Student: The target is the bacterial hydroxyphenylacetyl-CoA thioesterase PaaI.

Target sequence: MYADDLASQKAGITVDGVGPGRATARMTVTETMINGHAICHGGYVFLLADSAFAFACNTYGAPTVAQACDIVFVRPARLGERLVATAVERGRHGRSGIYDVTVTCGDDVIAEFRGRSRVLNPRAD

Starting nanobody: QLQLVESGGGLVQAGGSMRLSCAASRNIKYYLAGWHRQAPGKQRELVAKIIVDGTNYADSVKGRFTISRDNTKNTVYLQMNSLKVEDTAVYYCAAFSLRSYFLYWGQGTQVTVSS

The predicted pose of the binder on its target:
Amino acid sequence: MYADDLASQKAGITVDGVGPGRATARMTVTETMINGHAICHGGYVFLLADSAFAFACNTYGAPTVAQACDIVFVRPARLGERLVATAVERGRHGRSGIYDVTVTCGDDVIAEFRGRSRVLNPRAD
Amino acid sequence: QLQLVESGGGLVQAGGSMRLSCAASRNIKYYLAGWHRQAPGKQRELVAKIIVDGTNYADSVKGRFTISRDNTKNTVYLQMNSLKVEDTAVYYCAAFSLRSYFLYWGQGTQVTVSS
């Protein structure tokens, strides 16, 4: 038994809008994600942003991994909020890429994320 | 462990068509999946990749080959049209996990294009 990404599956993360250097990931904040103040754990917000980043940087055909990421939490996400992570490429140079991900709920910004990607090339070695 | 099994290869005349299938042992909807090929004496090269609703093709096959998938059958397809002798190769299915970063390969299927 096992799915390769149980955490994302249990969180109910879905992905769409995948195209060159872009992807959208979506998640609804559920009871399993909140603390006693009905605030979503920042780790779930990070997981959502990281998911959008992972798909966006893998749109060019070569397997690509996260090398470094950072996130700024702008406001808390709360129980029942429908979150959208929108990843866009900022640039690619050589085997490296930079992607920005904005996590929103409606018009509100929840978090801003930057991922640095690295293309793997197992056949070149 | 994800397992990938290719089928559909064989002998075809130049100008002909062929469809390859790659059956996965579980759902690979959210994997970077695709086809690579290796001709005798050459390095393995990317042919086509699919991730969710995005596709990517090598320049040498654009307009002739189409990658697709059927998530209900856990199967990725490569439709090859207008085949050329230079398309002769062993074709491998591959799937890359965006979470574990592990790259899974099938055992390959031979495609031979005769003139």

Tutor: Every structure and every effect on binding here is a computational prediction, not a measurement.

Student: What does the first candidate, V52W+Y104D, do?

Tutor: It is predicted to destabilize the complex. In the binder's CDR2, Val52 rests on target Val15, Val18 and Phe55. Tryptophan loses Phe55, perhaps being too bulky for this hydrophobic patch, and binder Tyr30 loses Val15. In CDR3, binder position 104 gives up only a glancing contact with target Asp4.

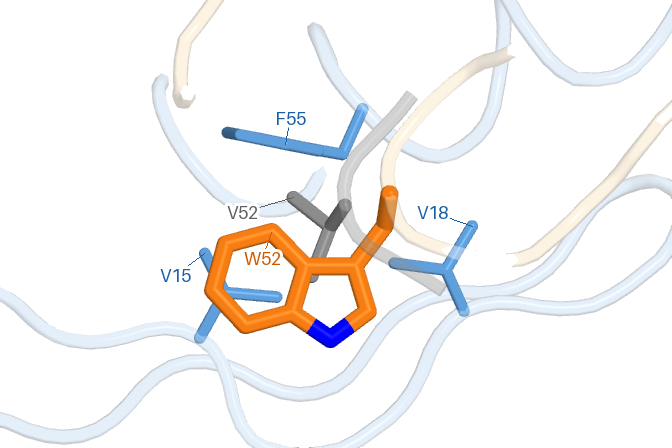
V52W beside target Val15, Val18 and Phe55, with the old side chain gray, the new one orange and target residues blue. Throughout, dashed lines are the polar contacts of just the one model drawn; a bond that most other predictions lack is treated as absent in the text.

Student: What about N56L+R99N+L103F?

Tutor: Strong destabilization is predicted, with no reliable binding arrangement. Binder Asn56 and Leu103 hardly engage the target, so suspicion falls on CDR3's Arg99. It forms salt bridges with target Asp5 and Asp50 and hydrogen bonds with Ser8 and Ser51, and asparagine lacks its charge and reach.

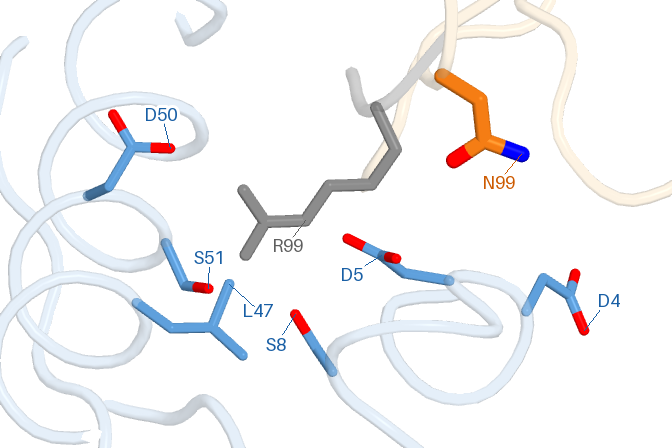
R99N near target Asp5, Ser8, Asp50 and Ser51.

Student: And V52I+G54Y+Y101E?

Tutor: This candidate is predicted to stabilize the complex and becomes the current lead. Binder Ile52 keeps valine's contacts, while Tyr54 spreads over target Val18, Gly19, Pro20 and Thr59, where glycine only grazed Val18. Binder Glu101 stays on target Val65 but loses the hydrogen bond to Ala66's backbone, and binder Arg99 loses Ser8, Asp50 and Ser51. The added packing may outweigh those losses, though no substitution is isolated.

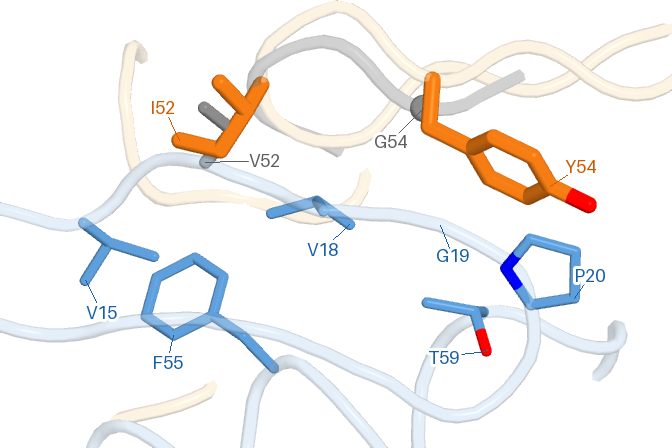
V52I+G54Y with target Val15, Val18, Gly19, Pro20, Phe55 and Thr59.

Student: How does Y54T+F96T compare with that lead?

Tutor: It is predicted to destabilize the complex severely, leaving the nanobody's placement uncertain. Threonine is probably too small to replace either binder ring: Tyr54 on the target loop around Pro20, or CDR3's Phe96 against target Pro63 and Leu120.

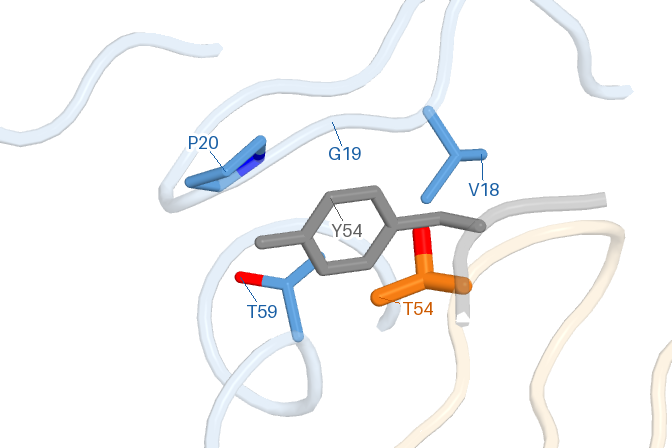
Y54T facing target Val18, Gly19, Pro20 and Thr59.

Student: What happens with I51L+I52P?

Tutor: The complex is predicted to be much less stable, despite new hydrogen bonds elsewhere. Both binder residues keep target Phe55, but Leu51 loses Asn58 and Pro52 loses Val15 and Val18. Proline likely covers the patch poorly and constrains the CDR2 backbone.

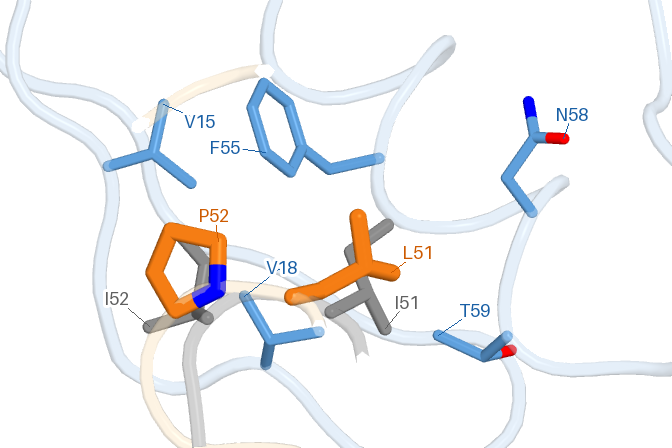
I51L+I52P near target Val15, Val18, Phe55 and Asn58.

Student: And N56Q+L98I?

Tutor: Predicted stability is about the same, so the current lead stays. In the binder's CDR3, Ile98 sits against target Ala54, Phe55 and Asn58, as the similarly sized leucine does. Binder Gln56 remains peripheral, and Arg99 regains its salt bridge to target Asp50 without a net benefit.

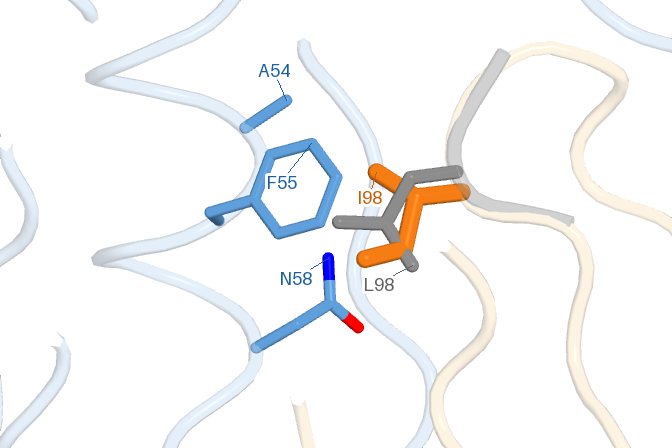
L98I against target Ala54, Phe55 and Asn58.

Student: How does I52L+F96Y fare?

Tutor: This pair is predicted to destabilize the complex. Binder Leu52 keeps the same partners, while Tyr96 retains target Pro63 and Leu120, adding Asn58 and a hydrogen bond to Thr64's backbone. The contacts don't explain the decline.

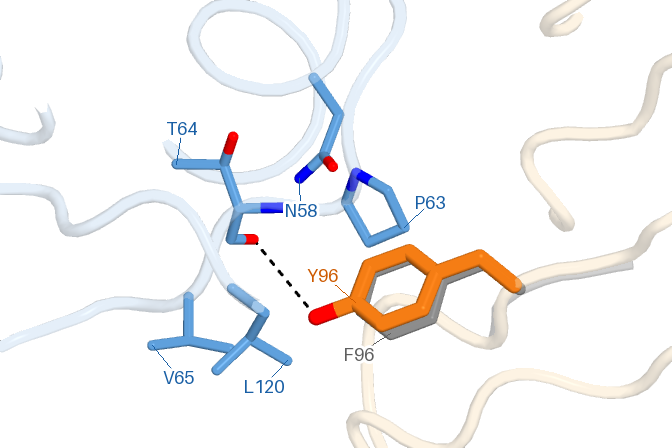
F96Y among target Asn58, Pro63, Thr64 and Leu120.

Student: What of D53F+F96N?

Tutor: A large destabilization is predicted, and no dependable structure emerges. Binder Asp53 only brushes target Val18, so removing the binder's Phe96 ring from target Pro63 and Leu120 may matter more, though either substitution could be responsible.

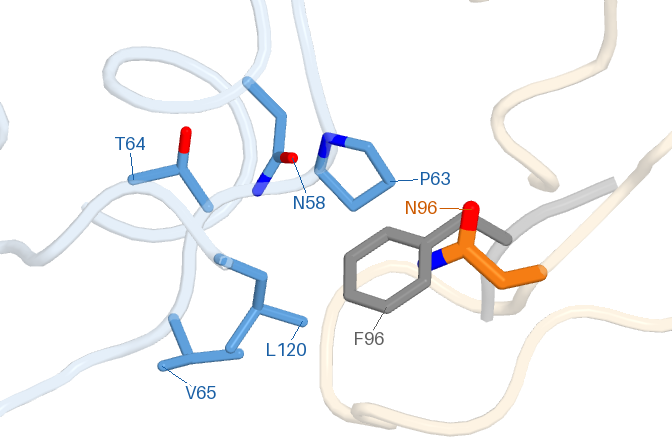
F96N beside target Pro63 and Leu120.

Student: And I52F+R99L?

Tutor: These are also predicted to destabilize the complex greatly, with no trustworthy placement. Binder Phe52 may crowd the patch that isoleucine fits, while Leu99 removes a positive charge beside target Asp5.

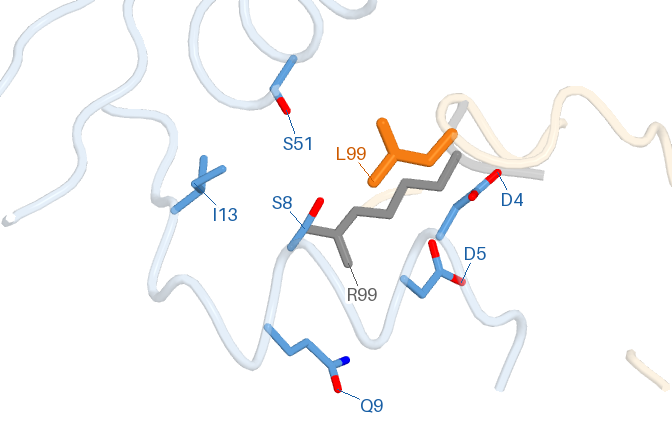
R99L near target Asp4, Asp5 and Ser8.

Student: What does I52L+L98I do?

Tutor: It leaves predicted stability essentially unchanged and is not carried forward. Both binder positions keep their partners, and Phe96 additionally touches target Asn58. These hydrophobic sites seem to tolerate different branching at the same size.

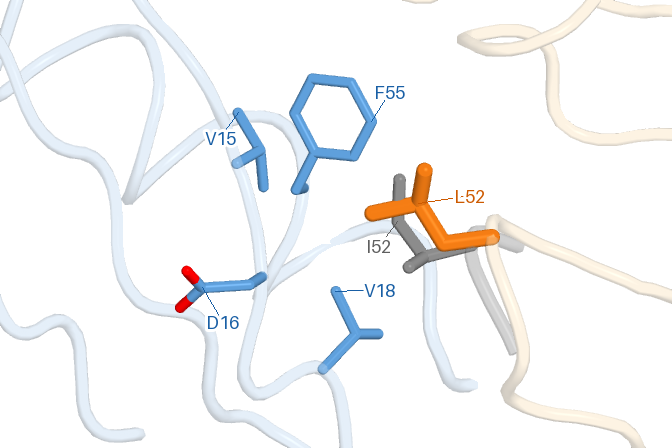
I52L against target Val15, Val18 and Phe55.

Student: How about D53Y+R99K?

Tutor: The prediction is a sharp destabilization. Binder Tyr53 finds no lasting partner, and Ile51 loses target Asn58. Binder Lys99 stays positive and touches target Asp4 as well as Asp5, so these modest changes don't explain so large a drop.

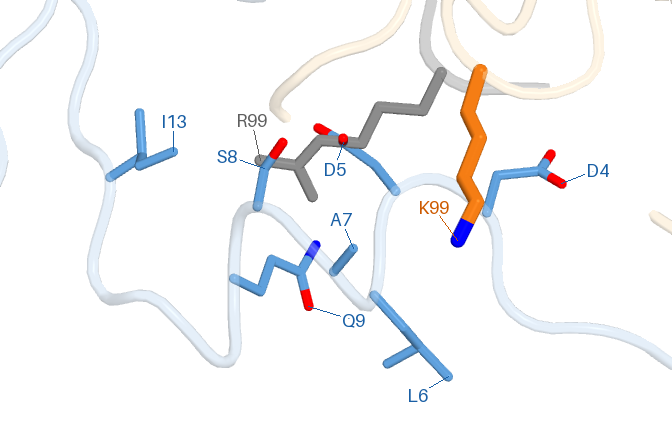
R99K beside target Asp4, Asp5 and Ser8.

Student: And L98D+R99E?

Tutor: This candidate is predicted to destabilize the complex heavily, and its geometry is unresolved. Binder Asp98 would put a charge against hydrophobic target Ala54 and Phe55, while binder Glu99 would probably be repelled by target Asp5.

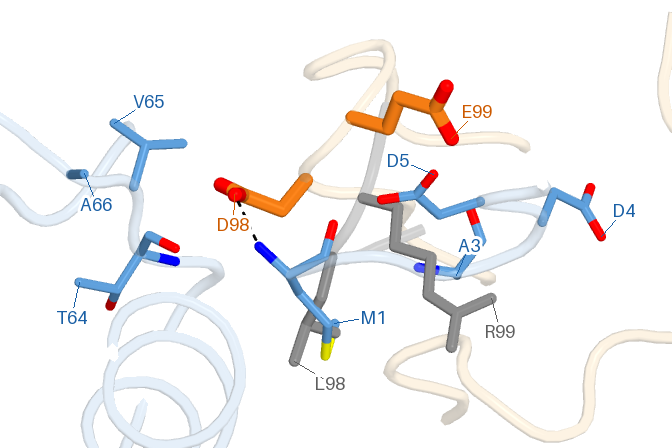
L98D+R99E with target Asp4, Asp5, Thr64 and Val65.

Student: What comes of Y30V+I52L?

Tutor: Predicted stability falls. Binder Val30, in CDR1, keeps target Phe55 but loses Val15. Binder Leu52 loses target Val18, and binder Ile51 loses Asn58. Polar contacts regained by CDR3 apparently don't compensate for the thinner packing.

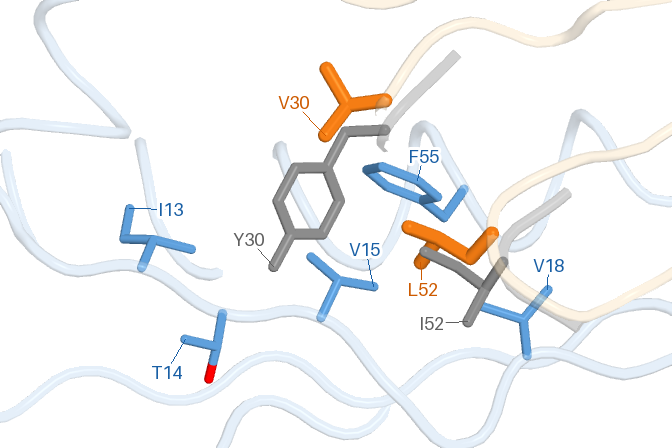
Y30V+I52L near target Val15, Val18 and Phe55.

Student: And Y54V+L98W?

Tutor: Together they are predicted to destabilize the complex strongly. Binder Val54 no longer reaches target Pro20, and binder Trp98 keeps target Ala54 but loses Phe55 and Asn58. Tryptophan is probably too large to settle against that helix.

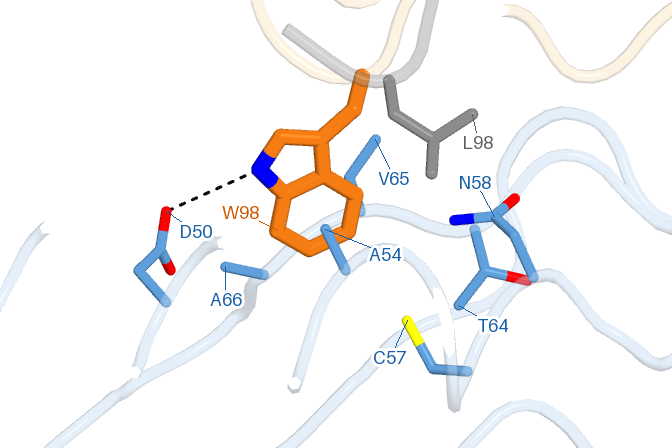
L98W beside target Ala54 and Asn58.

Student: What about D53I+Y54N+L98R?

Tutor: Major destabilization is predicted, without a credible binding mode. Binder Asn54 gives up tyrosine's broad surface, and Arg98 brings charge to the site at target Ala54 and Phe55. Both plausibly hurt, but neither can be separated from D53I.

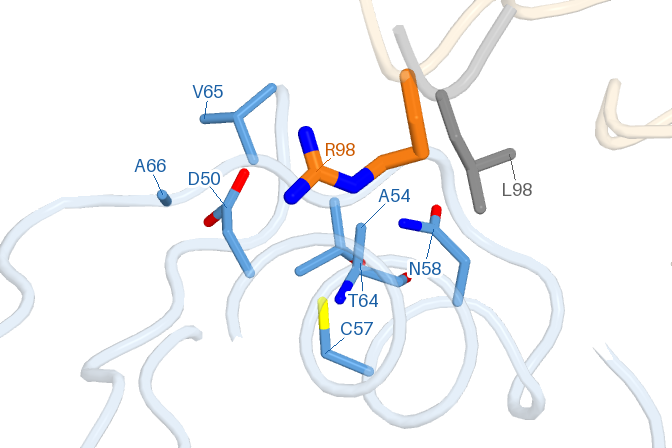
L98R near target Asp50, Ala54 and Asn58.

Student: How does Y54I+R99Y turn out?

Tutor: It is predicted to destabilize the complex. Binder Ile54 holds only target Val18, and binder Ile52 loses Val15. Binder Tyr99 adds packing on target Asp4 and Leu47, but offers those acidic surroundings no positive charge.

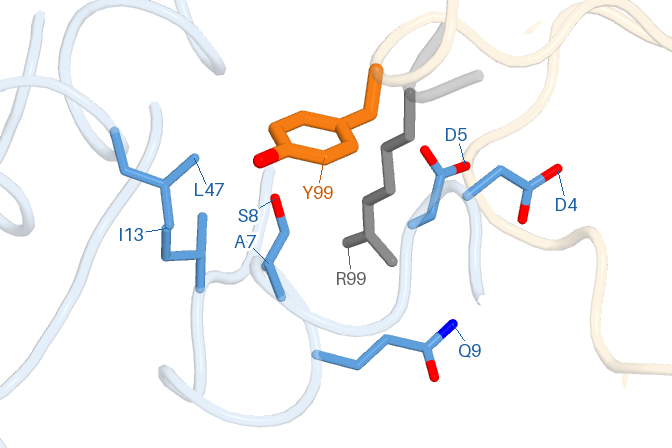
R99Y among target Asp4, Asp5 and Leu47.

Student: And F96R+L98I?

Tutor: This pair is predicted to stabilize the complex and becomes the current lead. Binder Arg96 loses target Leu120 but keeps Pro63 and hydrogen-bonds to Asn58, as suits a long chain with a polar tip. Binder Ile98 keeps leucine's packing and adds a hydrogen bond from its backbone to Asn58. Elsewhere, binder Asp53 bonds to target Val18's backbone, and binder Arg99 regains target Asp50. Since L98I appears in two neutral candidates, arginine is the likelier driver, perhaps only in combination.

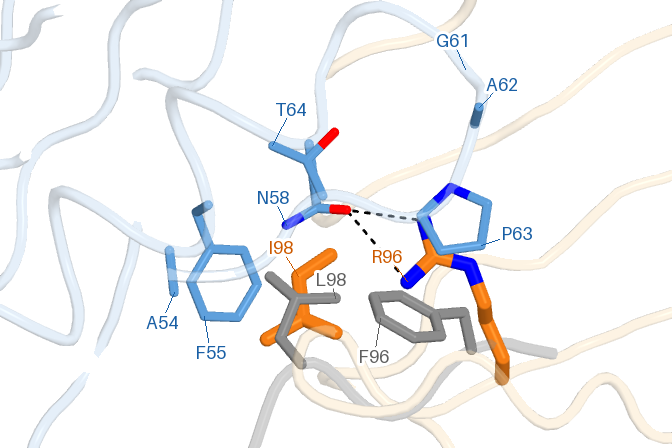
F96R+L98I with target Ala54, Phe55, Asn58 and Pro63.

Student: What does Y30T+I51L do from there?

Tutor: It is predicted to stabilize the complex further, so both substitutions join the current lead. Binder Thr30 keeps target Phe55 and drops Val15, while binder Leu51 adds target Thr59 to Val18 and Phe55. Binder Leu32 now touches target Gly61, and binder Lys49 and Arg96 hydrogen-bond to the backbone of target Tyr60 and Ala62, respectively. A closer fit along that loop may explain the gain, and proline now looks the likelier problem in I51L+I52P.

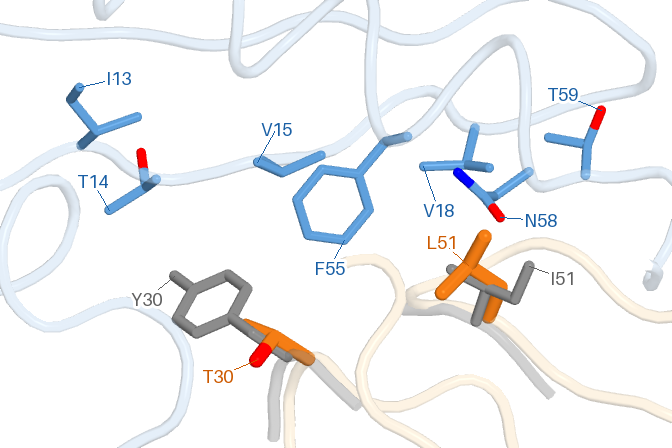
Y30T+I51L near target Val15, Val18, Phe55 and Thr59.

Student: And Y31A+D53N+T55P?

Tutor: The complex is predicted to be far less stable. Binder Ala31 touches target Ala3 but loses tyrosine's hydrogen bond and packing with Asp4. Binder Asn53 loses aspartate's hydrogen bonds to the backbone of target Gly17 and Val18. Binder Pro55, like threonine, has no steady partner, but may distort CDR2, where Lys49 also loses its hydrogen bonds.

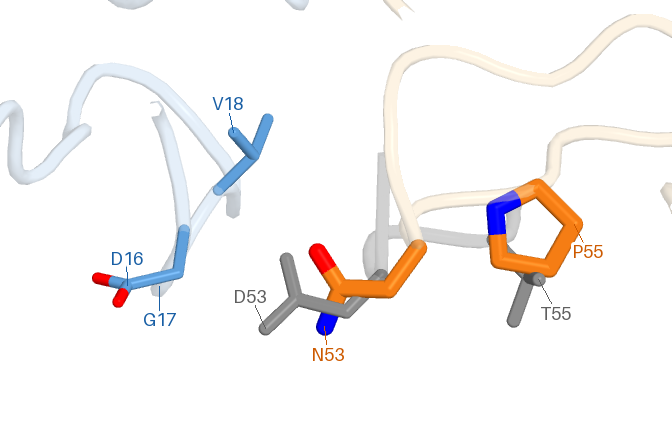
D53N+T55P beside target Asp16, Gly17 and Val18.

Student: Which design is best overall?

Tutor: The one carrying Y30T+I51L+V52I+G54Y+F96R+L98I+Y101E, predicted to form a far more stable complex than the starting nanobody, with a confidently modelled interface.

Final sequence: QLQLVESGGGLVQAGGSMRLSCAASRNIKTYLAGWHRQAPGKQRELVAKILIDYTNYADSVKGRFTISRDNTKNTVYLQMNSLKVEDTAVYYCAARSIRSEFLYWGQGTQVTVSS

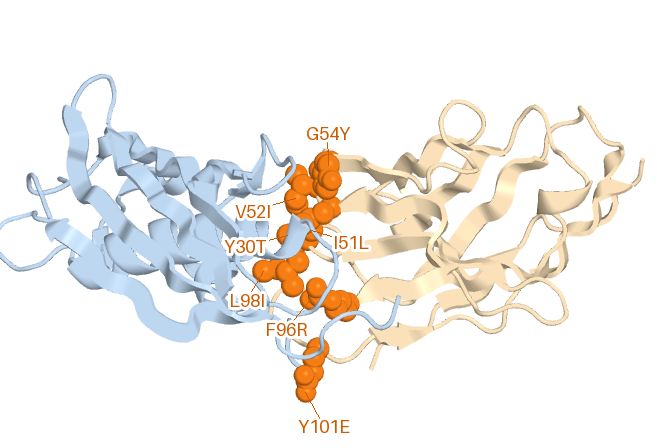
The whole final complex, with the target pale blue, the binder pale orange and side chains that differ from the start as orange spheres.

Student: So what does this target want from a binder?

Tutor: The predictions favor medium-sized aliphatic side chains at binder positions 51, 52 and 98, gathered around target Phe55 and reaching Val15, Val18 and Ala54. Beside them, they favor a broad ring, binder Tyr54, over the target loop from Val18 to Pro20.

Around that core, they favor polar partners. Binder Arg26 and Tyr31 meet target Asp4, and binder Arg99 pairs with target Asp5 and Asp50. Binder Lys49, Asp53 and Arg96 hydrogen-bond to the backbone of target loops.

They disfavor candidates with aromatics or proline at binder position 52, smaller residues at 54, charge or great bulk at 98, short polar residues at 96, or replacements for Asp53 or Arg99, even conservative ones. Because substitutions always come in groups here, each preference remains an inference.